Side-chain swaps in a minibinder against the glycine cleavage system H protein

The target was the bacterial glycine cleavage system H protein: MSEFQGCQLPEDLHYDLDYVWARPEEDGTFTIGVTDPAQTMSGRLQKARIKKVGTHLEAGRHVATLESGKWAGGVPVPFAGSVVARNDTLLENPHLINIDPYGDAWIARVRPDDPATALERLHTGPDAVAALQAWIKRYDVQCMRCSD

The starting design was a 92-residue minibinder: GPERAIERFVRRYGGRDPLVRRAARLARRARRRIEDGDQAYLLRRVLGRRGLSLEMIAFNLQHLFATNPNLKPLVADADALIADVRAAIRAQ

Predicted complex (target, then binder):
């Protein structure tokens, strides 16, 4: 687990932008969530809307929208695909994202139309972590996680 | 809609402030590029939030632009706005 300015940056995840993490699953789907710096910058989340299972998304469309008192933003998926699962816990308790962004607060699972394209549009390894660190430094993010 | 949210934003933050006017111009450019209901909703929600600093509005706009391919051409201007807002705060 890499850490920078309090931000957890798992080295085994794939990333899109500085906002979205993706984990390839054995069944060809990707589990999607938001990164530790993203949840930190958003503040305590109060509302999550997640697309229904069966929804098809074109590349770059949002699988979810998240809102706090100071933030409103979409969770993009950089590849075309279909929602195969969503974390309904977040509909009742969206601040779980601020507690455990990489674990219990996964947002959705998406099956890509083309797995090779999905992998090409995501970034992983030391270079992806370095890019996240540069973003964290540029915006002076000091990560924290909620305890409740 | 988004245009009403932009008008309300300008009234709330002060239409004579050059940085507020730049934020409003960016928001209007974004409005003209909107491709779906999520983008329209998010633009309205960002501008309609009460109690946000102009810096926080600019960060929200940058995020909206960066996470939507059709709005990506506006990202550099949003980054510049963030930098100029931060510089104005330091000059106080």
């Amino acid at each position: 687990m890499s850490e920078f300015q309090g931000c957890q940056l798992p080295e085994d995840l794939h990333y899109d932008l500085d906002y979205v993490w993706a984990r390839p699953e054995e069944d060809g789907t990707f589990t999607i969530g938001v990164t530790d710096p993203a949840q930190t910058m958003s503040g305590r989340l109060q509302k999550a809307r997640i697309k229904k299972v069966g929804t098809h998304l074109e590349a770059g469309r949002h699988v979810a929208t998240l809102e706090s008192g100071k933030w409103a933003g979409g969770v993009p998926v950089p590849f075309a695909g279909s929602v195969v699962a969503r974390n309904d816990t977040l509909l009742e308790n969206p601040h779980l994202i601020n507690i455990d962004p990489y674990g219990d607060a996964w947002i959705a699972r998406v099956r890509p139309d083309d797995p090779a394209t999905a992998l090409e549009r995501l970034h992983t390894g030391p270079d992806a972590v370095a890019a996240l660190q540069a973003w964290i430094k540029r915006y002076d993010v000091q990560c924290m996680r909620c305890s409740d | 809609g988004p245009e009403r949210a932009i008008e309300r934003f300008v009234r709330r933050y002060g239409g004579r402030d050059p940085l507020v006017r730049r934020a409003a111009r960016l928001a209007r450019r974004a409005r003209r590029r909107i491709e779906d209901g999520d983008q329209a909703y998010l633009l309205r929600r960002v501008l309609g939030r009460r109690g946000l600093s102009l810096e926080m509005i600019a960060f929200n706009l940058q995020h909206l632009f960066a996470t939507n391919p059709n709005l990506k051409p506006l990202v550099a201007d949003a980054d510049a706005l963030i930098a100029d807002v931060r510089a104005a705060i330091r000059a106080q």

The site centred on the target's strands and loop from Thr65 to Gly73, flanked by Tyr19, Met41 and Tyr139 and by the positively charged Lys51 and Arg61. The binder met it with helices 3, 4 and 5 and the adjoining loops. All structures and outcomes here were computed predictions, and none was measured in the laboratory.

Variant 1. With isoleucine in place of the binder's Tyr41 and tyrosine in place of its Leu52, predicted binding was far weaker than for the starting design. Tyr41, in helix 3, had lain against target Glu67 and hydrogen-bonded to it, while the loop residue Leu52 had touched target Lys70. The variant could not be placed reliably on the target, so its contacts were unknown, and neither swap could be blamed alone.

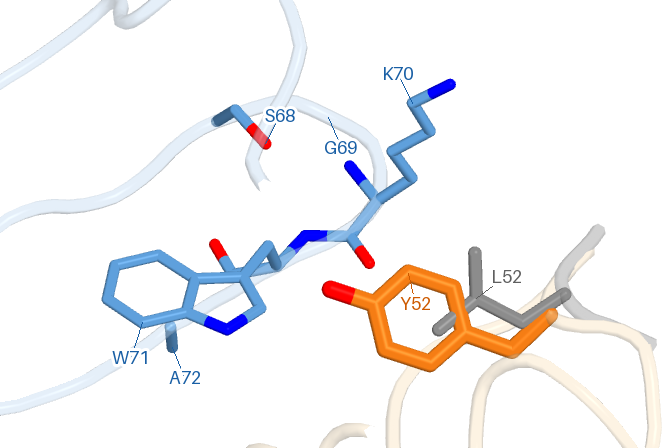
Tyrosine (orange) in place of Leu52 (gray), with target residues Ser68 to Ala72 in blue. Here and below, any dashes link polar atoms that lie close in one sampled model; some don't hold up in repeat predictions, and the text doesn't count them.

Variant 2. Leucine in place of the binder's loop residue Arg49 greatly improved the modelled interface and was carried forward. Arginine had formed a salt bridge with target Glu67 and hydrogen bonds to the backbone of Ser68 and Trp71. Leucine gave these up, kept the packing against target Lys70 and added packing against Trp71, while binder Val46 settled onto target Ala72. This patch probably rewarded nonpolar contact more than polar bonds, which must compete with water.

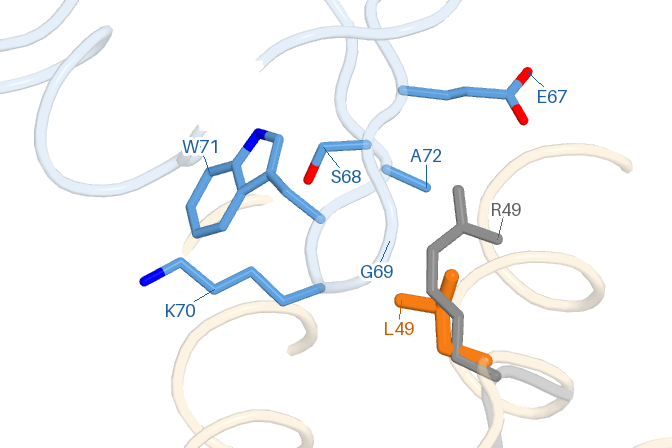
Leucine in place of Arg49, with target residues Glu67 to Ala72.

Variant 3. Histidine in place of Thr67, in binder helix 4, made predicted binding much weaker than for the best design so far. The ring kept threonine's contacts with target Leu17 and Pro76 and also reached Tyr19. However, binder His63 lost its packing against target Gly73 and its hydrogen bond to the Gly74 backbone, and binder Arg86 lost its bond to the backbone of target Tyr139. The extra bulk may have pushed the helix out of position.

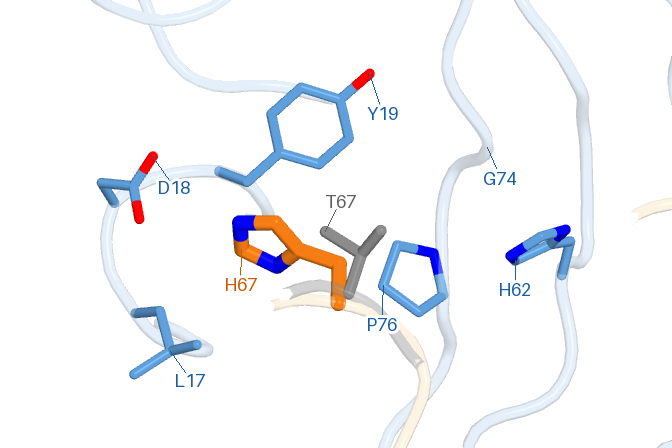
Histidine in place of Thr67, with target residues including Leu17, Tyr19 and Pro76.

Variant 4. With leucine in place of Phe59, in binder helix 4, the modelled interface improved, and the swap was kept. Both side chains rested against target Met41 and Tyr139, so the contacts did not explain the gain. A smaller, nonaromatic group may simply have fitted more easily.

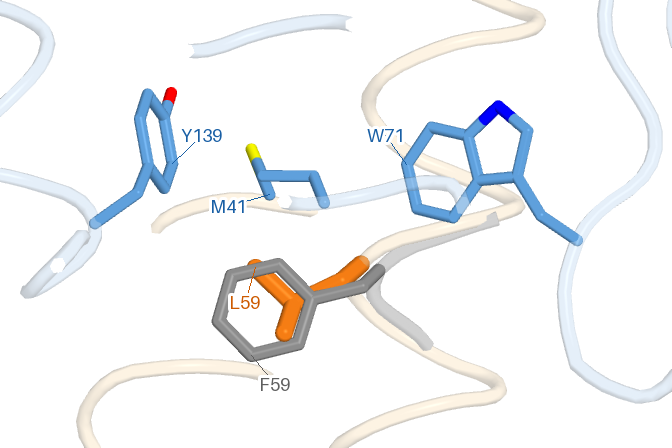
Leucine in place of Phe59, with target Met41, Trp71 and Tyr139.

Variant 5. Aspartate in place of the binder's Tyr41 weakened predicted binding. Tyrosine's hydrogen bond and packing with target Glu67 disappeared, aspartate found no lasting partner, and binder Leu42 lost contact with target Ala72. Binder Gln62 and Thr67 gained contacts with target Tyr19, but binder Arg45 came close to the similarly charged target Arg49. A short, acidic side chain was probably a poor neighbour for Glu67.

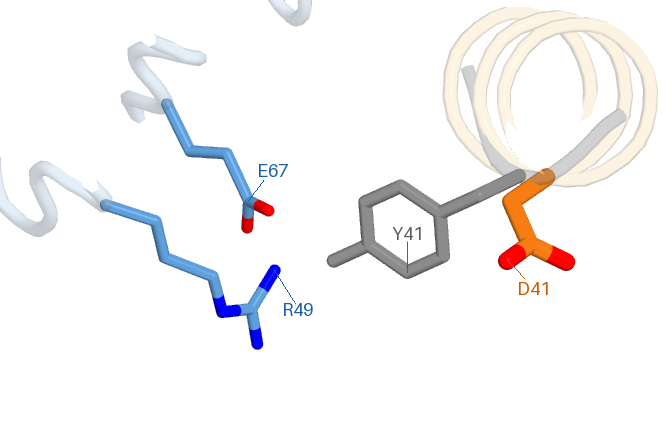
Aspartate in place of Tyr41, with target Arg49 and Glu67.

Variant 6. Arginine in place of Gln62, in binder helix 4, left predicted binding about the same. It preserved the hydrogen bond to target Tyr139, packed against that ring and bonded to target Tyr19, which binder Ala66 and Thr67 now also touched. Its positive charge lay near target Arg138, which may have cancelled these gains. Glutamine stayed.

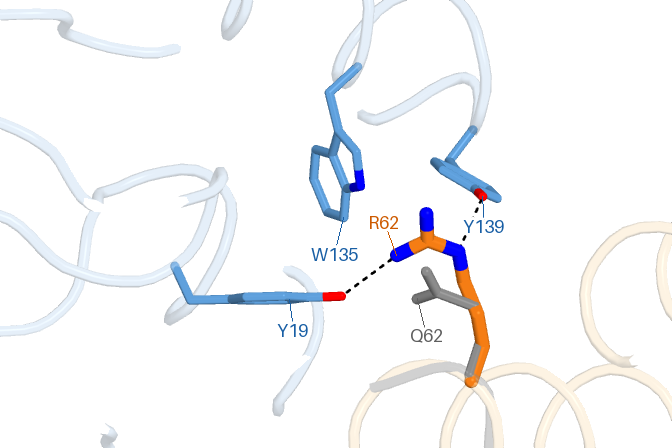
Arginine in place of Gln62, with target Tyr19, Trp135 and Tyr139.

Variant 7. With histidine in place of Asn60, in binder helix 4, the modelled interface deteriorated sharply. Asparagine had hydrogen-bonded to the target backbone at Lys70 and Ala72 while lying against Trp71. Histidine kept the Lys70 bond and the packing but lost the Ala72 bond. Binder Val46 also left target Ala72, and binder His63 lost its bond to target Gly74. The ring apparently could not reproduce the amide's geometry.

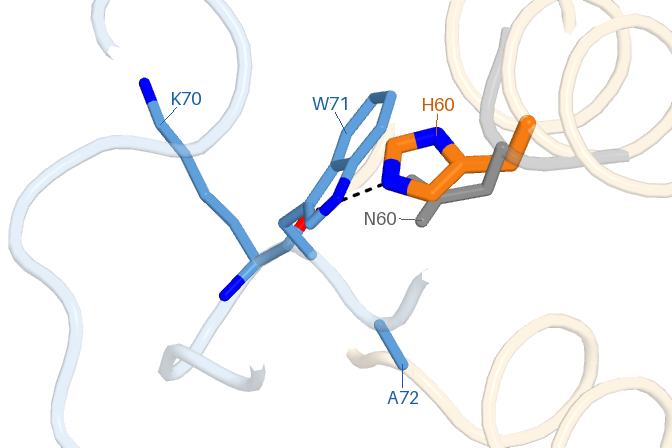
Histidine in place of Asn60, with target Lys70, Trp71 and Ala72.

Variant 8. Threonine in place of the binder's Asn60 gave far weaker predicted binding. It only grazed target Lys70 and Ala72. Binder Tyr41 gained contact with target Arg49, but hydrogen bonds from binder His63 to target Gly74 and from binder Thr67 to target His62 were lost. Since larger and shorter polar side chains both fared badly, asparagine's particular reach and bonding pattern probably mattered.

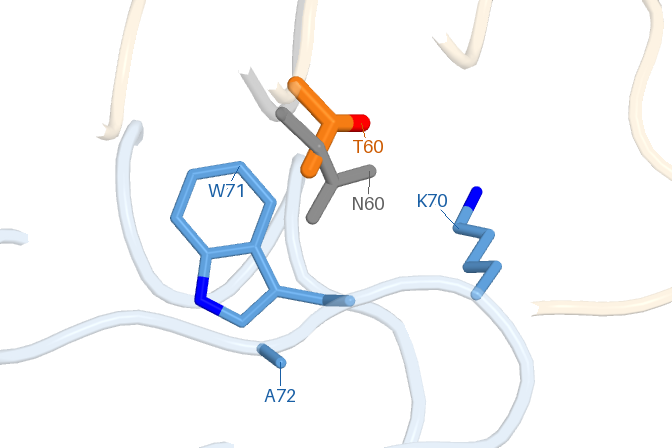
Threonine in place of Asn60, with target Lys70, Trp71 and Ala72.

Variant 9. Lysine in place of Arg86, in binder helix 5, made no clear difference to predicted binding and was not kept. Arginine's hydrogen bonds to the backbone of target Arg138 and Tyr139 went unreplaced, and binder Thr67 lost its bond to target His62. These bonds seemed to contribute little overall.

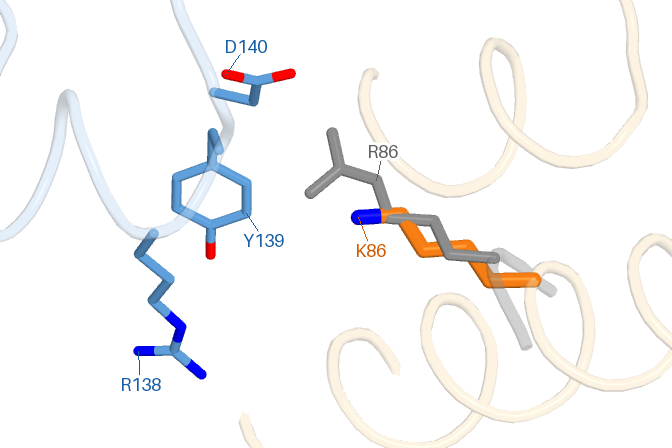
Lysine in place of Arg86, with target Arg138, Tyr139 and Asp140.

Variant 10. With serine in place of the binder's Asn68 and aspartate in place of its Ala83, predicted binding was stronger, and both swaps joined the best design so far. In the loop, serine only brushed target His62, to which asparagine had hydrogen-bonded. In helix 5, where alanine had made no lasting contact, aspartate formed a salt bridge with target Arg138. Binder Arg86 also came near that positive charge, and binder Tyr41 packed against target Arg49. The salt bridge was a plausible cause of the gain, but neither swap was tested alone.

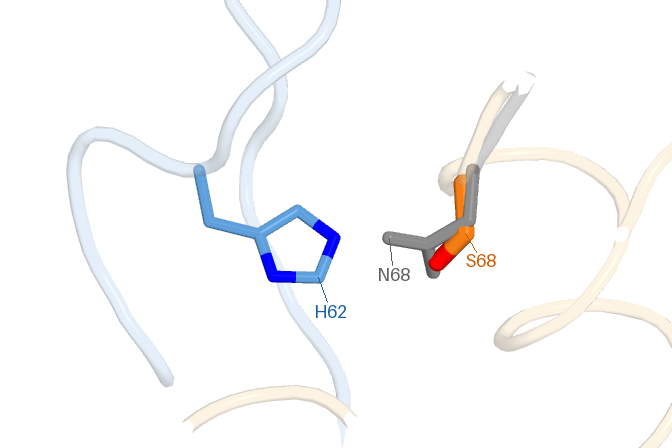
Serine in place of Asn68, with target His62.

Variant 11. Isoleucine in place of the binder's Val46, together with arginine in place of its Lys72, left predicted binding essentially unchanged. In helix 3, valine had packed against target Ala72, which isoleucine only skimmed. Position 72, in binder helix 5, had no consistent target partner before or after.

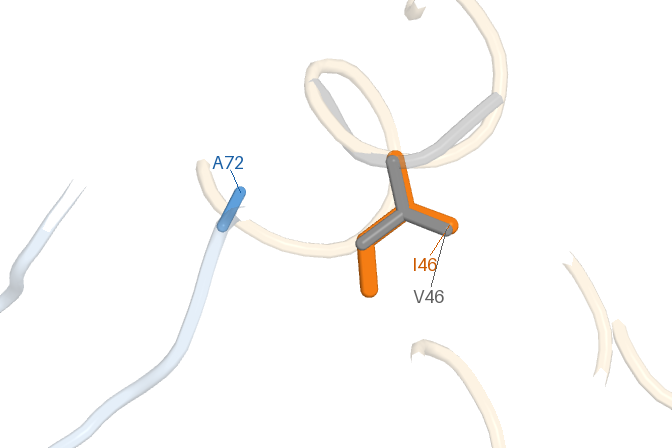
Isoleucine in place of Val46, with target Ala72.

Variant 12. With arginine in place of the binder's Lys72 as the sole swap, predicted binding held level. The positive charge was preserved and neither side chain engaged the target, so there was presumably little to alter. Lysine remained.

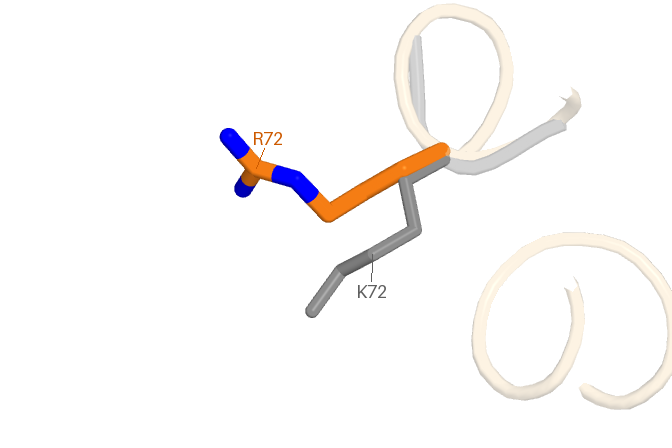
Arginine in place of Lys72, with no target residue near enough to draw.

Variant 13. Isoleucine in place of the binder's Val46, on its own, neither strengthened nor weakened predicted binding appreciably. Contact with target Ala72 again became marginal, suggesting that this small packing interaction was not critical. Valine was retained.

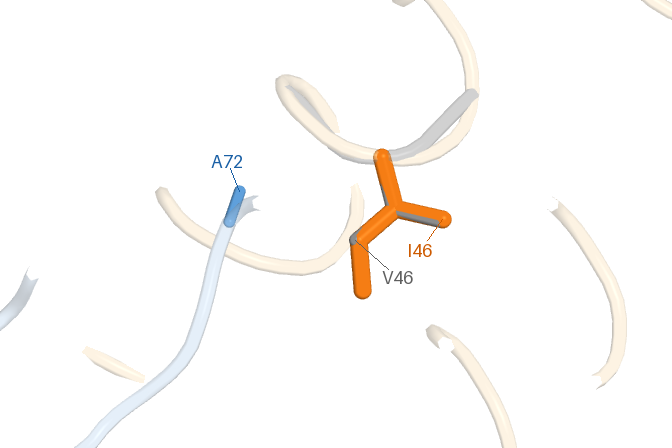
Isoleucine in place of Val46, shown beside target Ala72.

Variant 14. Leucine in place of Pro2, in binder helix 1, had no evident effect on predicted binding and was not adopted. Neither residue made lasting contact with the target from this end of the chain.

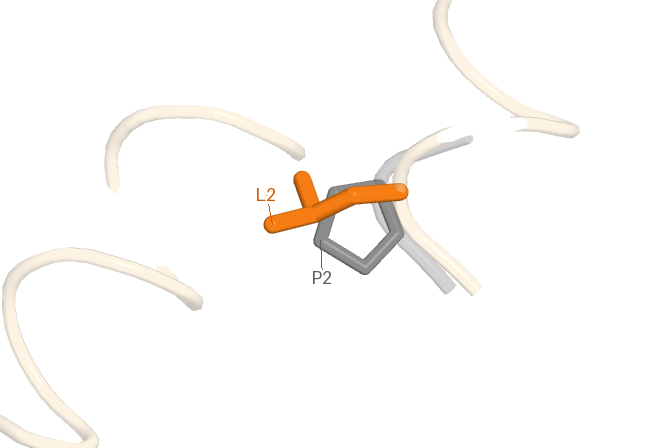
Leucine in place of Pro2, with no target residue close enough to show.

Variant 15. With methionine in place of the binder's Leu59, predicted binding stayed much the same. Leucine by now rested only against target Tyr139, whereas methionine lightly touched Met41, Trp71 and Tyr139. This was consistent with a position suited to medium-sized, nonaromatic hydrophobic groups. Leucine stayed.

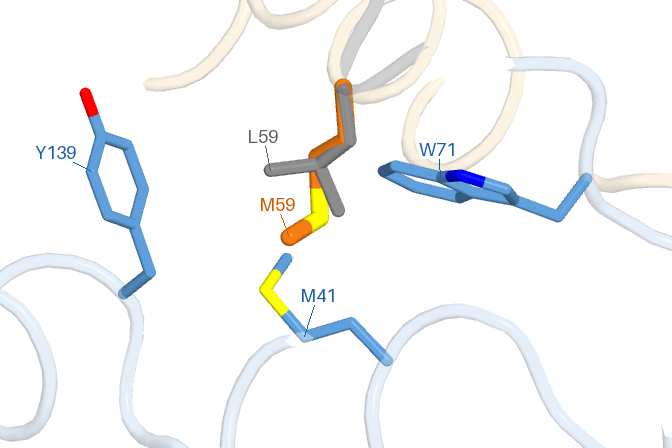
Methionine in place of Leu59, with target Met41, Trp71 and Tyr139.

Variant 16. Tryptophan in place of the binder's loop residue Asp36 left predicted binding about where it was, and was not kept. The salt bridges from binder Glu35 and Asp36 to target Arg61 vanished, and the new ring lay against that arginine. Aromatic rings can attract positive groups, which may have compensated.

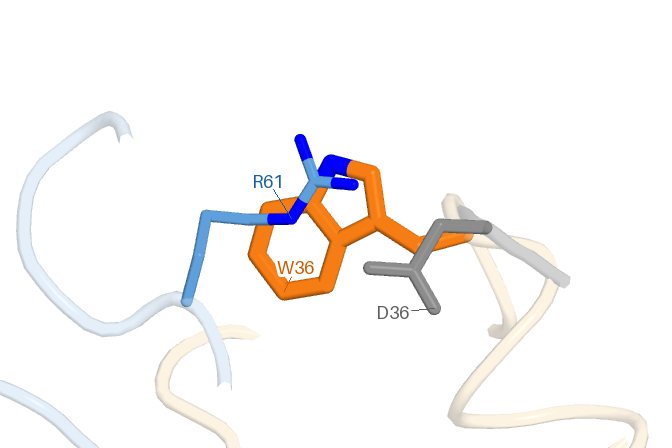
Tryptophan in place of Asp36, with target Arg61.

The best design overall carried Leu49, Leu59, Ser68 and Asp83. Its interface was modelled with confidence, and its predicted binding was far stronger than that of the starting design.

Its sequence was: GPERAIERFVRRYGGRDPLVRRAARLARRARRRIEDGDQAYLLRRVLGLRGLSLEMIALNLQHLFATSPNLKPLVADADALIDDVRAAIRAQ

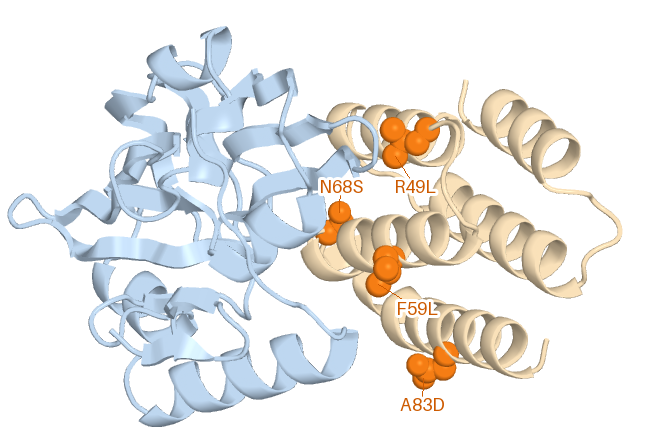
The final complex, with the target pale blue, the binder pale orange and side chains that differ from the start as orange spheres.

Against this target, the predictions favored a binder combining nonpolar packing with hydrogen bonds to the target backbone from Lys70 to Gly74. On the binder, that meant leucine at 49 against target Lys70 and Trp71, and asparagine at 60 bonding to the backbone of target Lys70 and Ala72. Binder His63 was never swapped, but its bond to target Gly74 was lost in several of the poorest variants. The predictions also favored tyrosine at binder position 41 beside target Glu67, leucine or methionine at 59 near target Tyr139, and the compact threonine at 67. Aspartate at 83, facing target Arg138, was favored in combination with serine at 68.

The binder residues to avoid, on these predictions, were aspartate at 41, arginine at 49, phenylalanine at 59, histidine or threonine at 60, histidine at 67, and the pairing of isoleucine at 41 with tyrosine at 52. Binder positions 2, 36, 46, 62, 72 and 86 tolerated the swaps tried, with no clear gain in predicted binding even where contacts were added.